# Mutating a nanobody against glutaredoxin

Target, glutaredoxin: MSIQQRIQEQISSDRIVLYMKGNKTFPMCGFSAQVVNLFKQLDLDYKDYNILEDFELREGIKAFSDWPTIPQLYVAGEFIGGCDIIMDMHQSGELEDKLSSMS

Starting nanobody: EVQVVESGGGLVQPGGSLRLSCAASGFDSSVRVLGVGWYRQAPGNQHERVAIIYWNGLTYYPDSVKGRFTISRDNAKNTGYLQMNSLKSEDTAVYYCATVLVSYDDDDERYWGQGTQVTVSS

The predicted pose of the binder on its target:
Amino acid sequence: MSIQQRIQEQISSDRIVLYMKGNKTFPMCGFSAQVVNLFKQLDLDYKDYNILEDFELREGIKAFSDWPTIPQLYVAGEFIGGCDIIMDMHQSGELEDKLSSMS
Amino acid sequence: EVQVVESGGGLVQPGGSLRLSCAASGFDSSVRVLGVGWYRQAPGNQHERVAIIYWNGLTYYPDSVKGRFTISRDNAKNTGYLQMNSLKSEDTAVYYCATVLVSYDDDDERYWGQGTQVTVSS
């Protein structure tokens, strides 16, 4: 199974998926921690993948989205963005709309 | 060392236009620019972001400037632009450019310029 197929299966398996450095209990990067802290404030249920443990996934997710940084958020199989875009969408209310409209 | 330099500020009458430029330099050609943002601060206020553009073309504006301000970038020159039209006295502020670079560790880093003054008055 190609890394691209594996990623497609991951983002299809859970409605909200975060690729990050570390995990939601112990984020290992300030950008990943910012997203985790926001999601905690929102009481959001999501699946996390720690790319620090999996080099193939780390490189594959960047090629999959054509987005060069970690973290990366997917909602209902759609790439949403990295830390800055997530925070921008939260500031505008678009993030909360996206999260609720896809259930 | 990364440098971010704004230009294009000045004095303009209400209803007028200005175009700000943001030039980023001091990094290896292999370093990607993830985005360019513009922020403003009037005395006694917090920073307000007025525009950001990401390398994939996504843009964001607050309602206060939407339709009047347009952000763009020159992919080849590491330069961002903010076209400000229909300027109002409320737009008077120091405008700061932030350039977001991709670090070698697939994180991003934000670098700020020193600011350029925009004054809108009769």
């Amino acid at each position: 199974m190609s890394i691209q197929q594996r990623i497609q299966e991951q983002i299809s398996s859970d409605r909200i998926v975060l690729y990050m450095k570390g995990n939601k209990t112990f984020p290992m990067c300030g950008f990943s921690a910012q997203v985790v802290n926001l999601f905690k404030q929102l009481d959001l249920d999501y699946k996390d993948y720690n790319i620090l443990e999996d080099f193939e996934l780390r490189e594959g997710i960047k090629a999959f989205s054509d987005w060069p940084t970690i973290p990366q958020l997917y909602v209902a199989g759609e790439f949403i963005g990295g830390c800055d875009i997530i925070m921008d969408m939260h500031q505008s209310g678009e993030l909360e709309d996206k999260l609720s409209s896809m259930s | 060392e990364v440098q971010v330099v704004e230009s294009g500020g000045g004095l303009v009458q209400p209803g007028g236009s200005l175009r700000l430029s943001c030039a980023a330099s001091g990094f290896d050609s292999s370093v990607r620019v993830l985005g360019v943002g513009w922020y403003r601060q009037a005395p006694g206020n917090q920073h307000e972001r007025v525009a950001i553009i990401y390398w994939n073309g996504l843009t964001y504006y607050p309602d206060s400037v939407k339709g009047r301000f347009t952000i763009s970038r020159d992919n080849a020159k590491n330069t961002g632009y903010l076209q400000m039209n229909s300027l109002k006295s409320e737009d008077t502020a120091v405008y700061y450019c932030a350039t977001v670079l991709v670090s070698y560790d697939d994180d991003d880093e934000r670098y700020w310029g020193q600011g350029t003054q925009v004054t809108v008055s009769s």

The site on glutaredoxin includes a loop bearing Trp67, Pro68 and Thr69, and a helical stretch where nonpolar Ile85 and Met89 lie among acidic Asp84, Asp88 and Glu94. The target also presents Phe31 and the basic Lys21, Arg58 and Lys62.

All structures and binding effects here are inferred by computation, not measured. Numbering runs sequentially along each chain rather than by an antibody scheme. Mutations are made in the template, the highest-ranked nanobody so far, whose binding loops are CDR1, CDR2 and CDR3.

## Tyr54Leu, Asn56Ile and Asp106Phe

What do Tyr54Leu and Asn56Ile in CDR2 do alongside Asp106Phe in CDR3? The design ranks far lower than the start and has no reliable pose. In the template, Tyr54 and Asn56 touch target Trp67, Tyr54 hydrogen-bonds to target Asp88, and Asp106 forms salt bridges with target Arg58 and Lys62. Nonpolar side chains cannot supply those polar bonds, which may explain the fall.

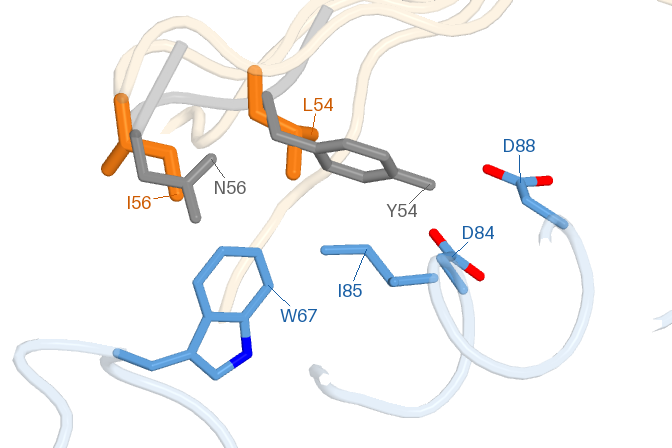
Tyr54Leu and Asn56Ile laid onto the template's pose, with old side chains gray, new ones orange, and target Trp67, Asp84, Ile85 and Asp88 blue. Each close-up shows one of several predicted models, with close polar atoms joined by dashes; the discussion ignores those that don't recur across predictions.

## Arg32Ile, Asp107Glu and Asp108Pro

How does Arg32Ile in CDR1 fare with Asp107Glu and Asp108Pro in CDR3? This design ranks higher and becomes the template. Positions 32 and 108 still touch target Pro68 and Phe31, respectively, while Glu107 only grazes target Lys21, formerly a salt-bridge partner. Removing Asp108 may ease repulsion from target Asp84, but no single mutation can be credited.

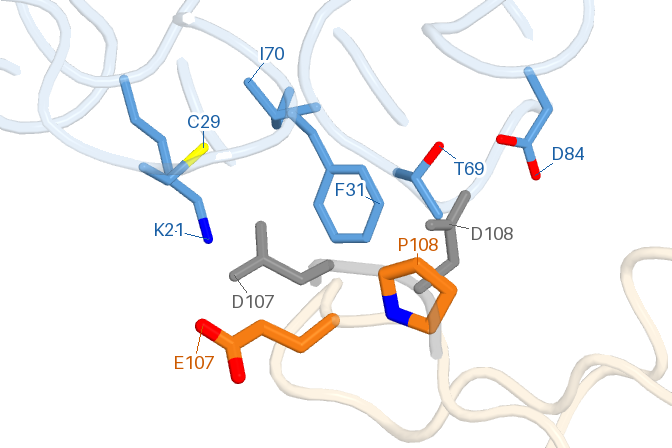
Asp107Glu and Asp108Pro near target Lys21, Phe31 and Asp84.

## Asn56Asp and Asp106Asn

What follows from Asn56Asp and Asp106Asn? The pair ranks far lower, leaving the nanobody's placement uncertain. Shapes hardly change, so charge is the likely cause: position 56 gains one where it touched target Trp67, and position 106 loses the one that paired with target Lys21, Arg58 and Lys62.

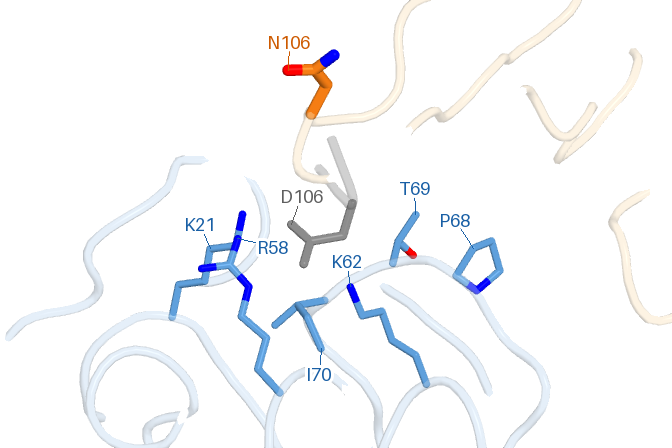
Asp106Asn laid onto the template's pose, near target Lys21, Arg58 and Lys62.

## Leu34Tyr, Tyr60Arg and Glu107Asp

Where do Leu34Tyr in CDR1, Tyr60Arg in CDR2 and Glu107Asp place the design? It ranks far lower, with no dependable model of its contacts. The template's Leu34 rests against target Trp67 and Pro68, while Tyr60 touches target Asp88 and hydrogen-bonds to Glu94. Disturbing either patch could be responsible.

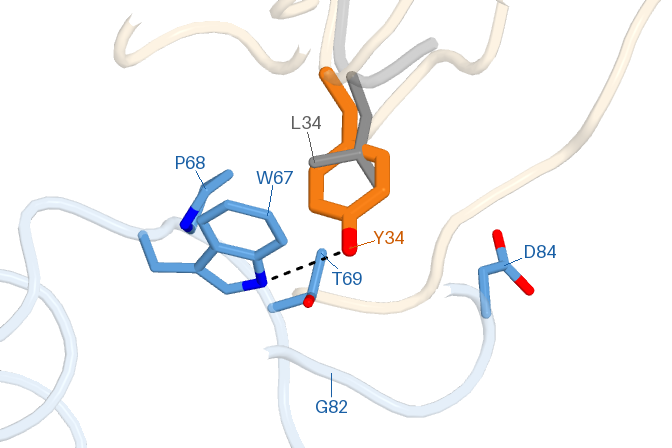
Leu34Tyr beside target Trp67, Pro68 and Asp84.

## Ile32Tyr, Leu34Thr and Leu58Phe

What happens when Ile32Tyr and Leu34Thr join Leu58Phe in CDR2? The result ranks lower. Tyr32 stays on target Pro68, and Phe58 reaches target Met89 as well as Ile85. The smaller, more polar Thr34 loses target Trp67, however, which may outweigh the added packing.

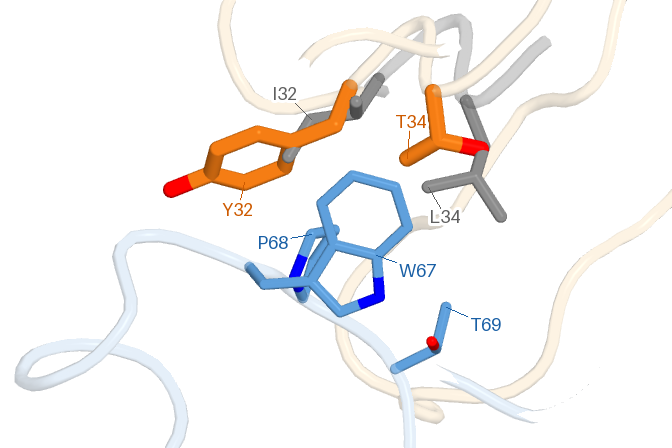
Leu34Thr and Ile32Tyr with target Trp67, Pro68 and Thr69.

## Ile32Arg, Leu34Tyr and Tyr60Arg

How do Ile32Arg, Leu34Tyr and Tyr60Arg compare with the template? Together they rank lower. Tyr34 adds a hydrogen bond to target Asp84 and Arg60 a salt bridge to target Glu94. Yet position 60 leaves target Asp88 and Arg32 scarcely reaches target Pro68, so the new polar bonds may not repay the lost packing.

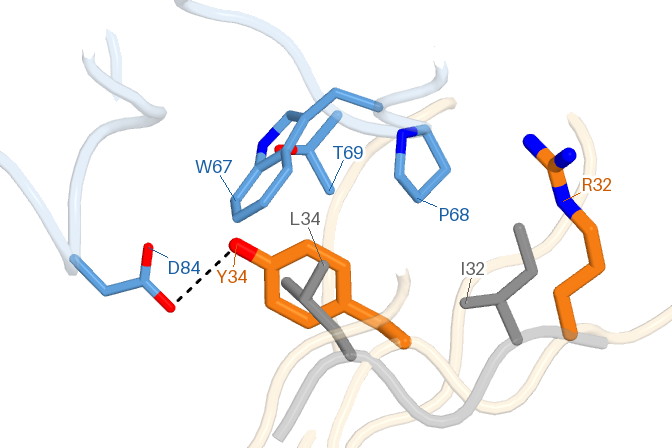
Leu34Tyr and Ile32Arg near target Trp67, Pro68 and Asp84.

## Pro108Arg

What does Pro108Arg do alone? It ranks lower. Arginine keeps the contact with target Phe31 and adds a salt bridge to target Asp84, while binder Asp106 stops packing against target Lys62. These contacts do not clearly explain the drop, though losing proline's rigidity might loosen CDR3.

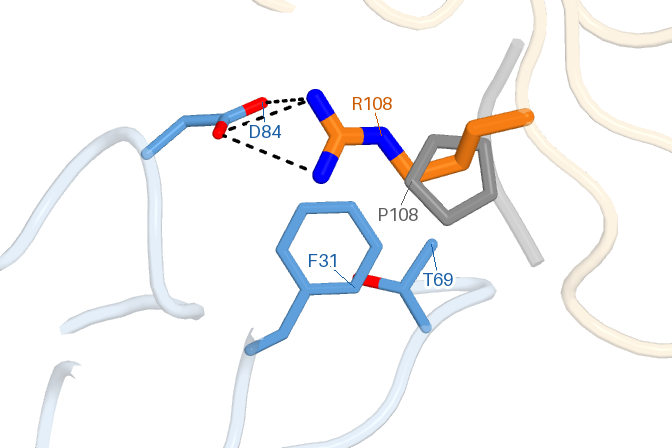
Pro108Arg with target Phe31, Thr69 and Asp84.

## Leu34Ile and Glu107Trp

Which way do Leu34Ile and Glu107Trp move the design? It ranks lower. Ile34 retains target Trp67 and Pro68, and Trp107 meets target Phe31. Elsewhere, binder Trp55 loses its hydrogen bond to the target's Asp66 backbone, and binder Asn56 and Val102 lose target Trp67 and Thr69, respectively, suggesting a poorer fit along that loop.

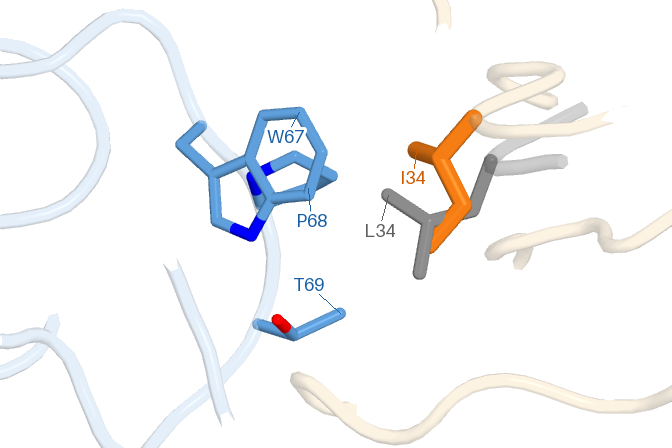
Leu34Ile beside target Trp67, Pro68 and Thr69.

## Val100Asp and Pro108Arg

What comes of pairing Val100Asp with Pro108Arg in CDR3? The design ranks higher, and both mutations enter the template. Arg108 again touches target Phe31 and pairs with Asp84. Val100 had no steady target contact, whereas Asp100 sits near the like-charged target Asp84.

Since Pro108Arg alone ranks lower, Val100Asp makes the difference in this pairing. Its target contact does not explain why, but it might help position Arg108 within the loop.

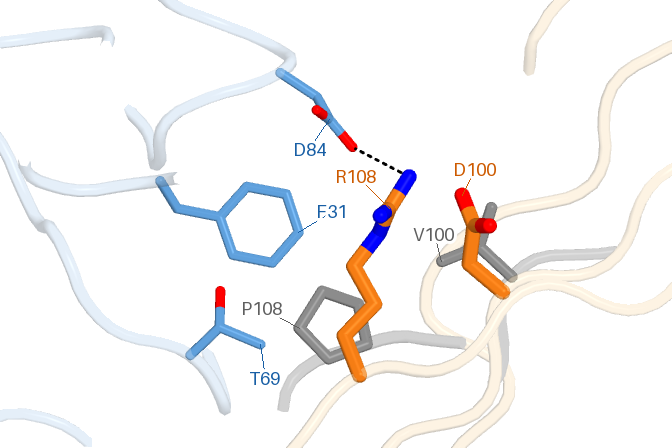
Pro108Arg and Val100Asp near target Phe31, Thr69 and Asp84.

## Tyr60Arg and Arg108Glu

How does the template respond to Tyr60Arg and Arg108Glu? The design ranks far lower. Glu108 still touches target Phe31 but, being acidic, cannot keep the salt bridge to Asp84. Arg60 pairs with target Glu94, while binder Tyr54 loses target Trp67. Either mutation could contribute.

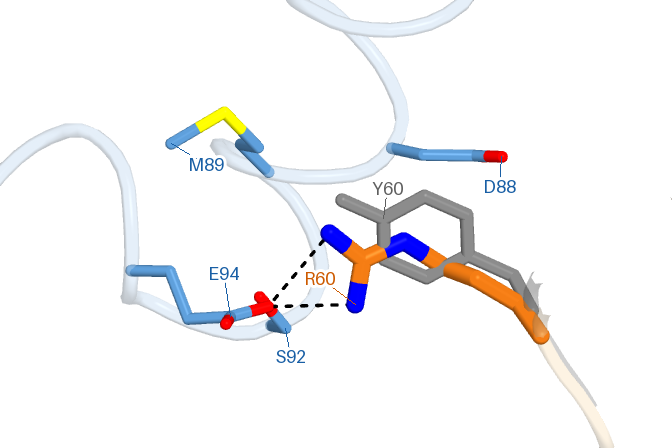
Tyr60Arg beside target Asp88 and Glu94.

## Tyr60Arg

And Tyr60Arg by itself? It also ranks far lower. A salt bridge replaces the hydrogen bond to target Glu94, packing against target Asp88 disappears, and binder Glu107 loses a salt bridge it makes with target Lys21 in this template. Tyrosine's flat ring seems to suit this helical surface better than a flexible, charged chain.

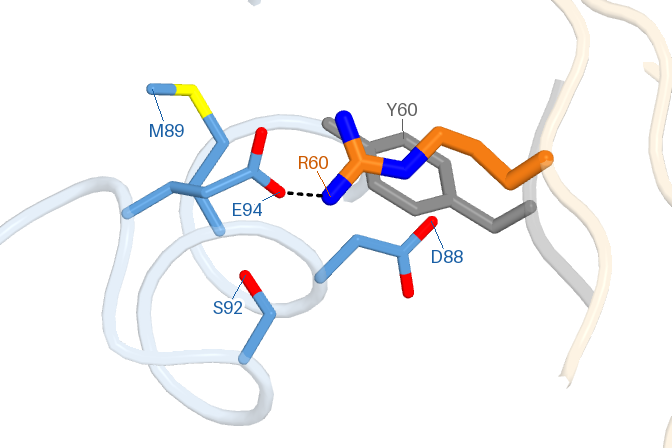
Tyr60Arg with target Asp88, Met89, Ser92 and Glu94.

## Leu34Tyr, Trp55Arg and Tyr60Arg

What if Trp55Arg in CDR2 accompanies Leu34Tyr and Tyr60Arg? The combination ranks far lower. Arg55 forms a salt bridge with target Asp66 but gives up tryptophan's hydrogen bond to that residue's backbone and its contact with target Trp67. Tyr34 trades target Pro68 for Thr69. Because Tyr60Arg alone causes a large drop, the cost of the other two is unclear.

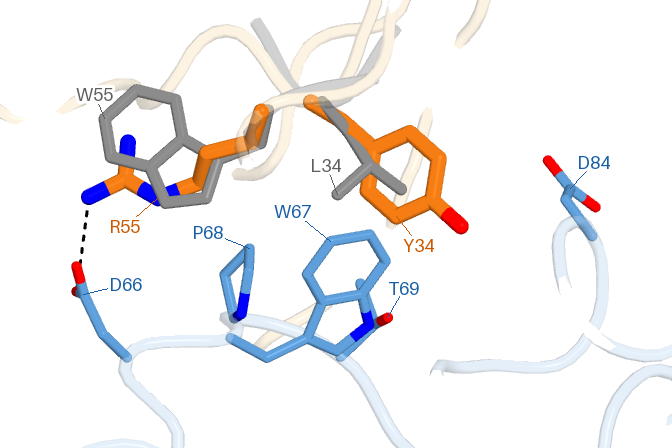
Leu34Tyr and Trp55Arg near target Asp66, Trp67 and Pro68.

## Leu58Tyr

Where does Leu58Tyr land? It ranks higher and is carried forward. Leucine touched only target Ile85, whereas tyrosine also reaches Met89 and hydrogen-bonds to Glu94. Binder Tyr60 gives up its own bond to target Glu94 and gains contact with Ser92. A ring tipped with a hydroxyl appears well matched to this nonpolar patch with an acidic edge.

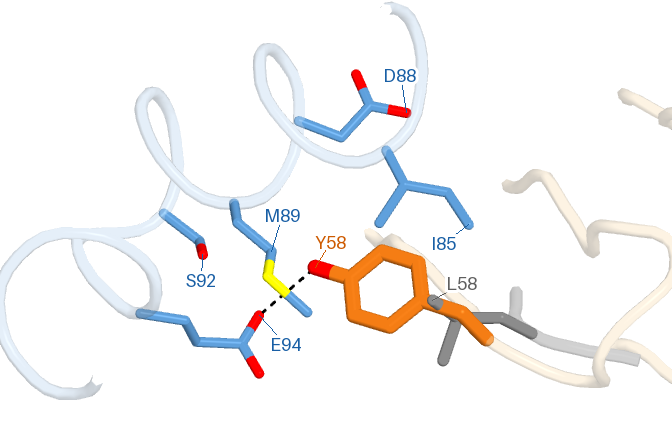
Leu58Tyr beside target Ile85, Met89 and Glu94.

## Asn56Trp and Asp105Ala

What is the effect of Asn56Trp with Asp105Ala in CDR3? The design ranks far lower and cannot be placed with confidence. Tryptophan may be too bulky where Asn56 met target Trp67, and alanine cannot keep Asp105's salt bridge to target Arg58.

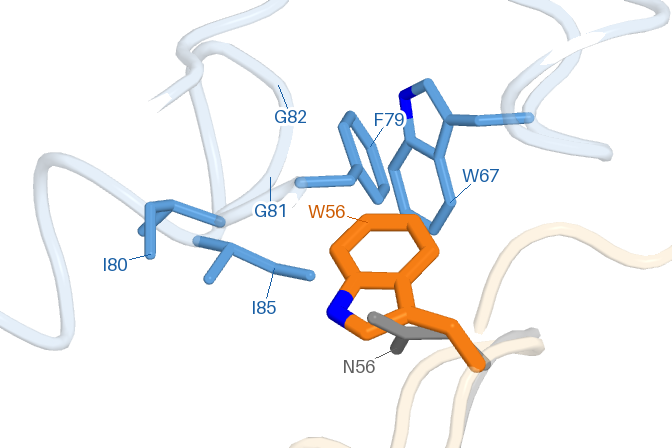
Asn56Trp laid onto the template's pose, near target Trp67, Phe79 and Ile80.

## Tyr58Lys

How does Tyr58Lys fare? It ranks far lower. Lysine still touches target Ile85 and Met89 and forms a salt bridge with Glu94, but binder Tyr54 and Tyr60 lose packing against target Asp88 and Ser92, respectively. The ring at 58 may support its neighbors in a way lysine cannot.

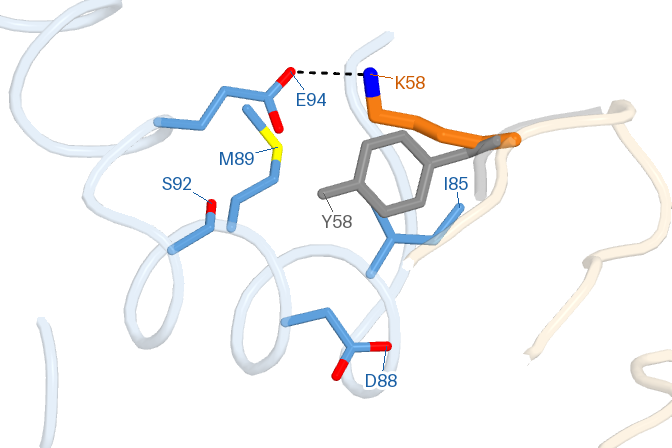
Tyr58Lys with target Ile85, Met89 and Glu94.

## Leu34Tyr and Tyr58Leu

What do Leu34Tyr and Tyr58Leu yield? This pair ranks lower. Leu58 keeps target Ile85 but loses Met89 and Glu94, undoing an earlier gain. Tyr34 hydrogen-bonds to target Asp84 but leaves Pro68, so both mutations may carry a cost.

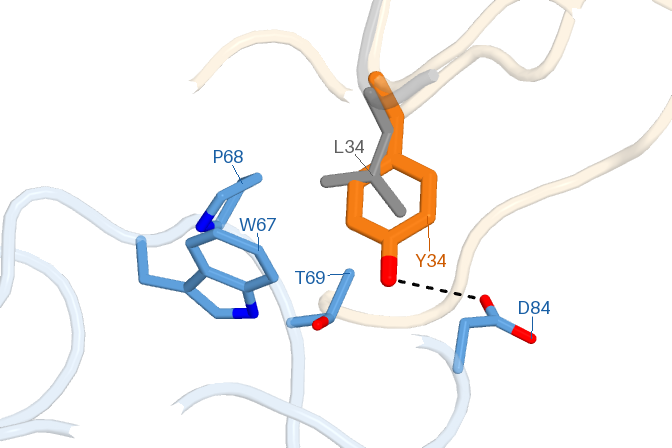
Leu34Tyr near target Trp67, Pro68, Thr69 and Asp84.

## Asp28Ser

Where does Asp28Ser in CDR1 rank? It comes out about level, and the template keeps Asp28. Neither side chain makes steady contact with the target, which probably explains the indifference.

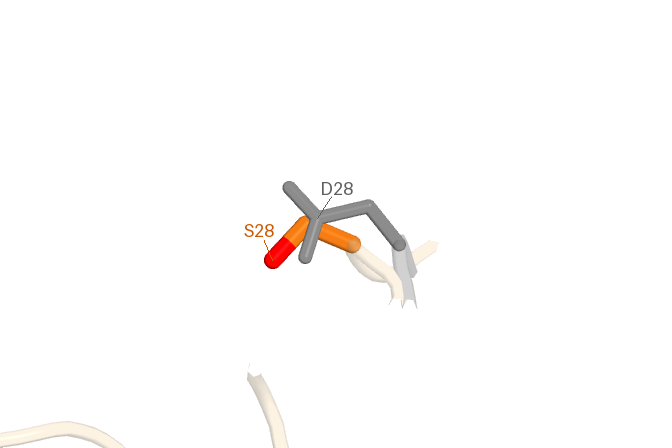
Asp28Ser, with no target residue close enough to draw.

## Leu34Tyr, Tyr58Trp and Asp105Ile

What results from Leu34Tyr, Tyr58Trp and Asp105Ile? The design ranks far lower, and no trustworthy pose emerges. It removes the hydroxyl that bonded to target Glu94 and the charge that paired with target Arg58, while adding bulk beside target Trp67. Any of these could matter.

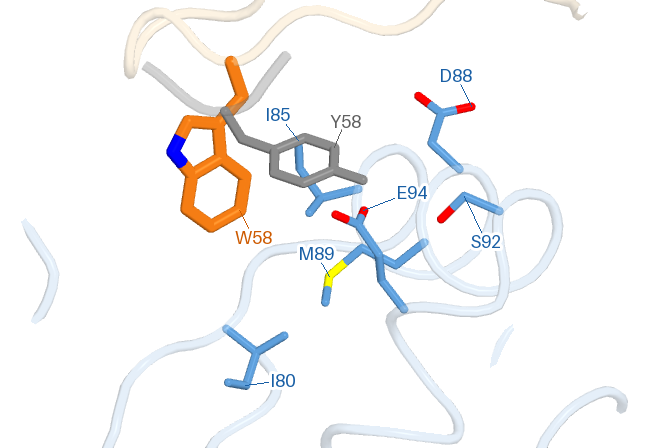
Tyr58Trp beside target Ile85, Met89 and Glu94.

## Leu34Tyr

How does Leu34Tyr do on its own? It ranks lower than the template. Tyrosine keeps target Trp67, reaches Thr69 and hydrogen-bonds to Asp84, but loses Pro68. Tyr34 touches target Pro68 in an earlier design that also ranks lower, so leucine's compact, nonpolar fit may matter more than any one contact.

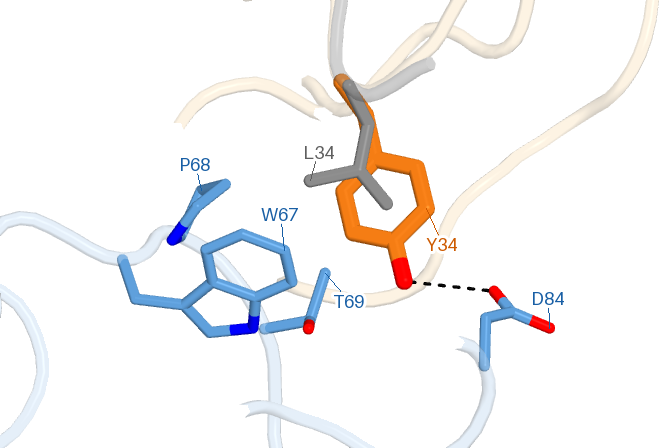
Leu34Tyr with target Trp67, Pro68, Thr69 and Asp84.

## What glutaredoxin wants from a binder

The best design overall is the template produced by Leu58Tyr. It ranks far higher than the start and has a confidently predicted interface. Its net mutations are Arg32Ile, Leu58Tyr, Val100Asp, Asp107Glu and Asp108Arg.

Final nanobody: EVQVVESGGGLVQPGGSLRLSCAASGFDSSVIVLGVGWYRQAPGNQHERVAIIYWNGYTYYPDSVKGRFTISRDNAKNTGYLQMNSLKSEDTAVYYCATDLVSYDDERERYWGQGTQVTVSS

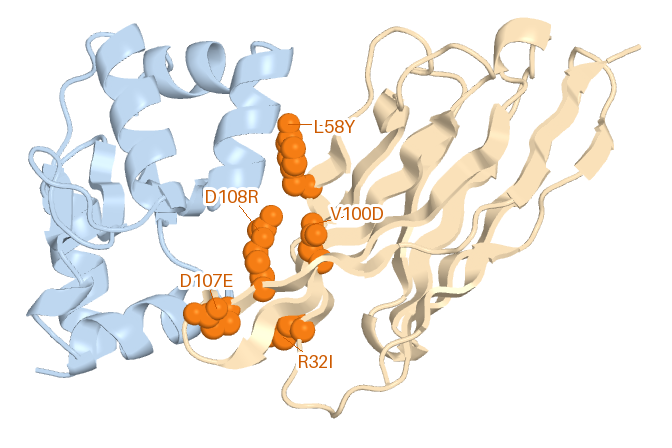
The final complex, with the target pale blue, the binder pale orange and side chains that differ from the start as orange spheres.

The predictions favor leucine at binder position 34, against target Trp67 and Pro68, with binder Ile32, Trp55, Asn56 and Val102 also lining that loop. Along the target's helical stretch from Asp84 to Glu94, they favor tyrosines at 58 and 60, which both pack and hydrogen-bond. Binder Tyr54 does likewise, and framework Arg49 pairs with target Asp88, though neither is tested alone.

In CDR3, the favored design sets Asp105 and Asp106 against the target's Lys21, Arg58 and Lys62. Binder Arg108 spans target Phe31 and Asp84, but ranks above proline only when accompanied by Asp100.

The predictions argue against tyrosine at 34, lysine at 58 and arginine at 60, and, from combined mutations only, against removing the acids at 105 and 106 or replacing Asn56. On this target, an added salt bridge or hydrogen bond is not enough to improve predicted binding, particularly when it displaces existing packing.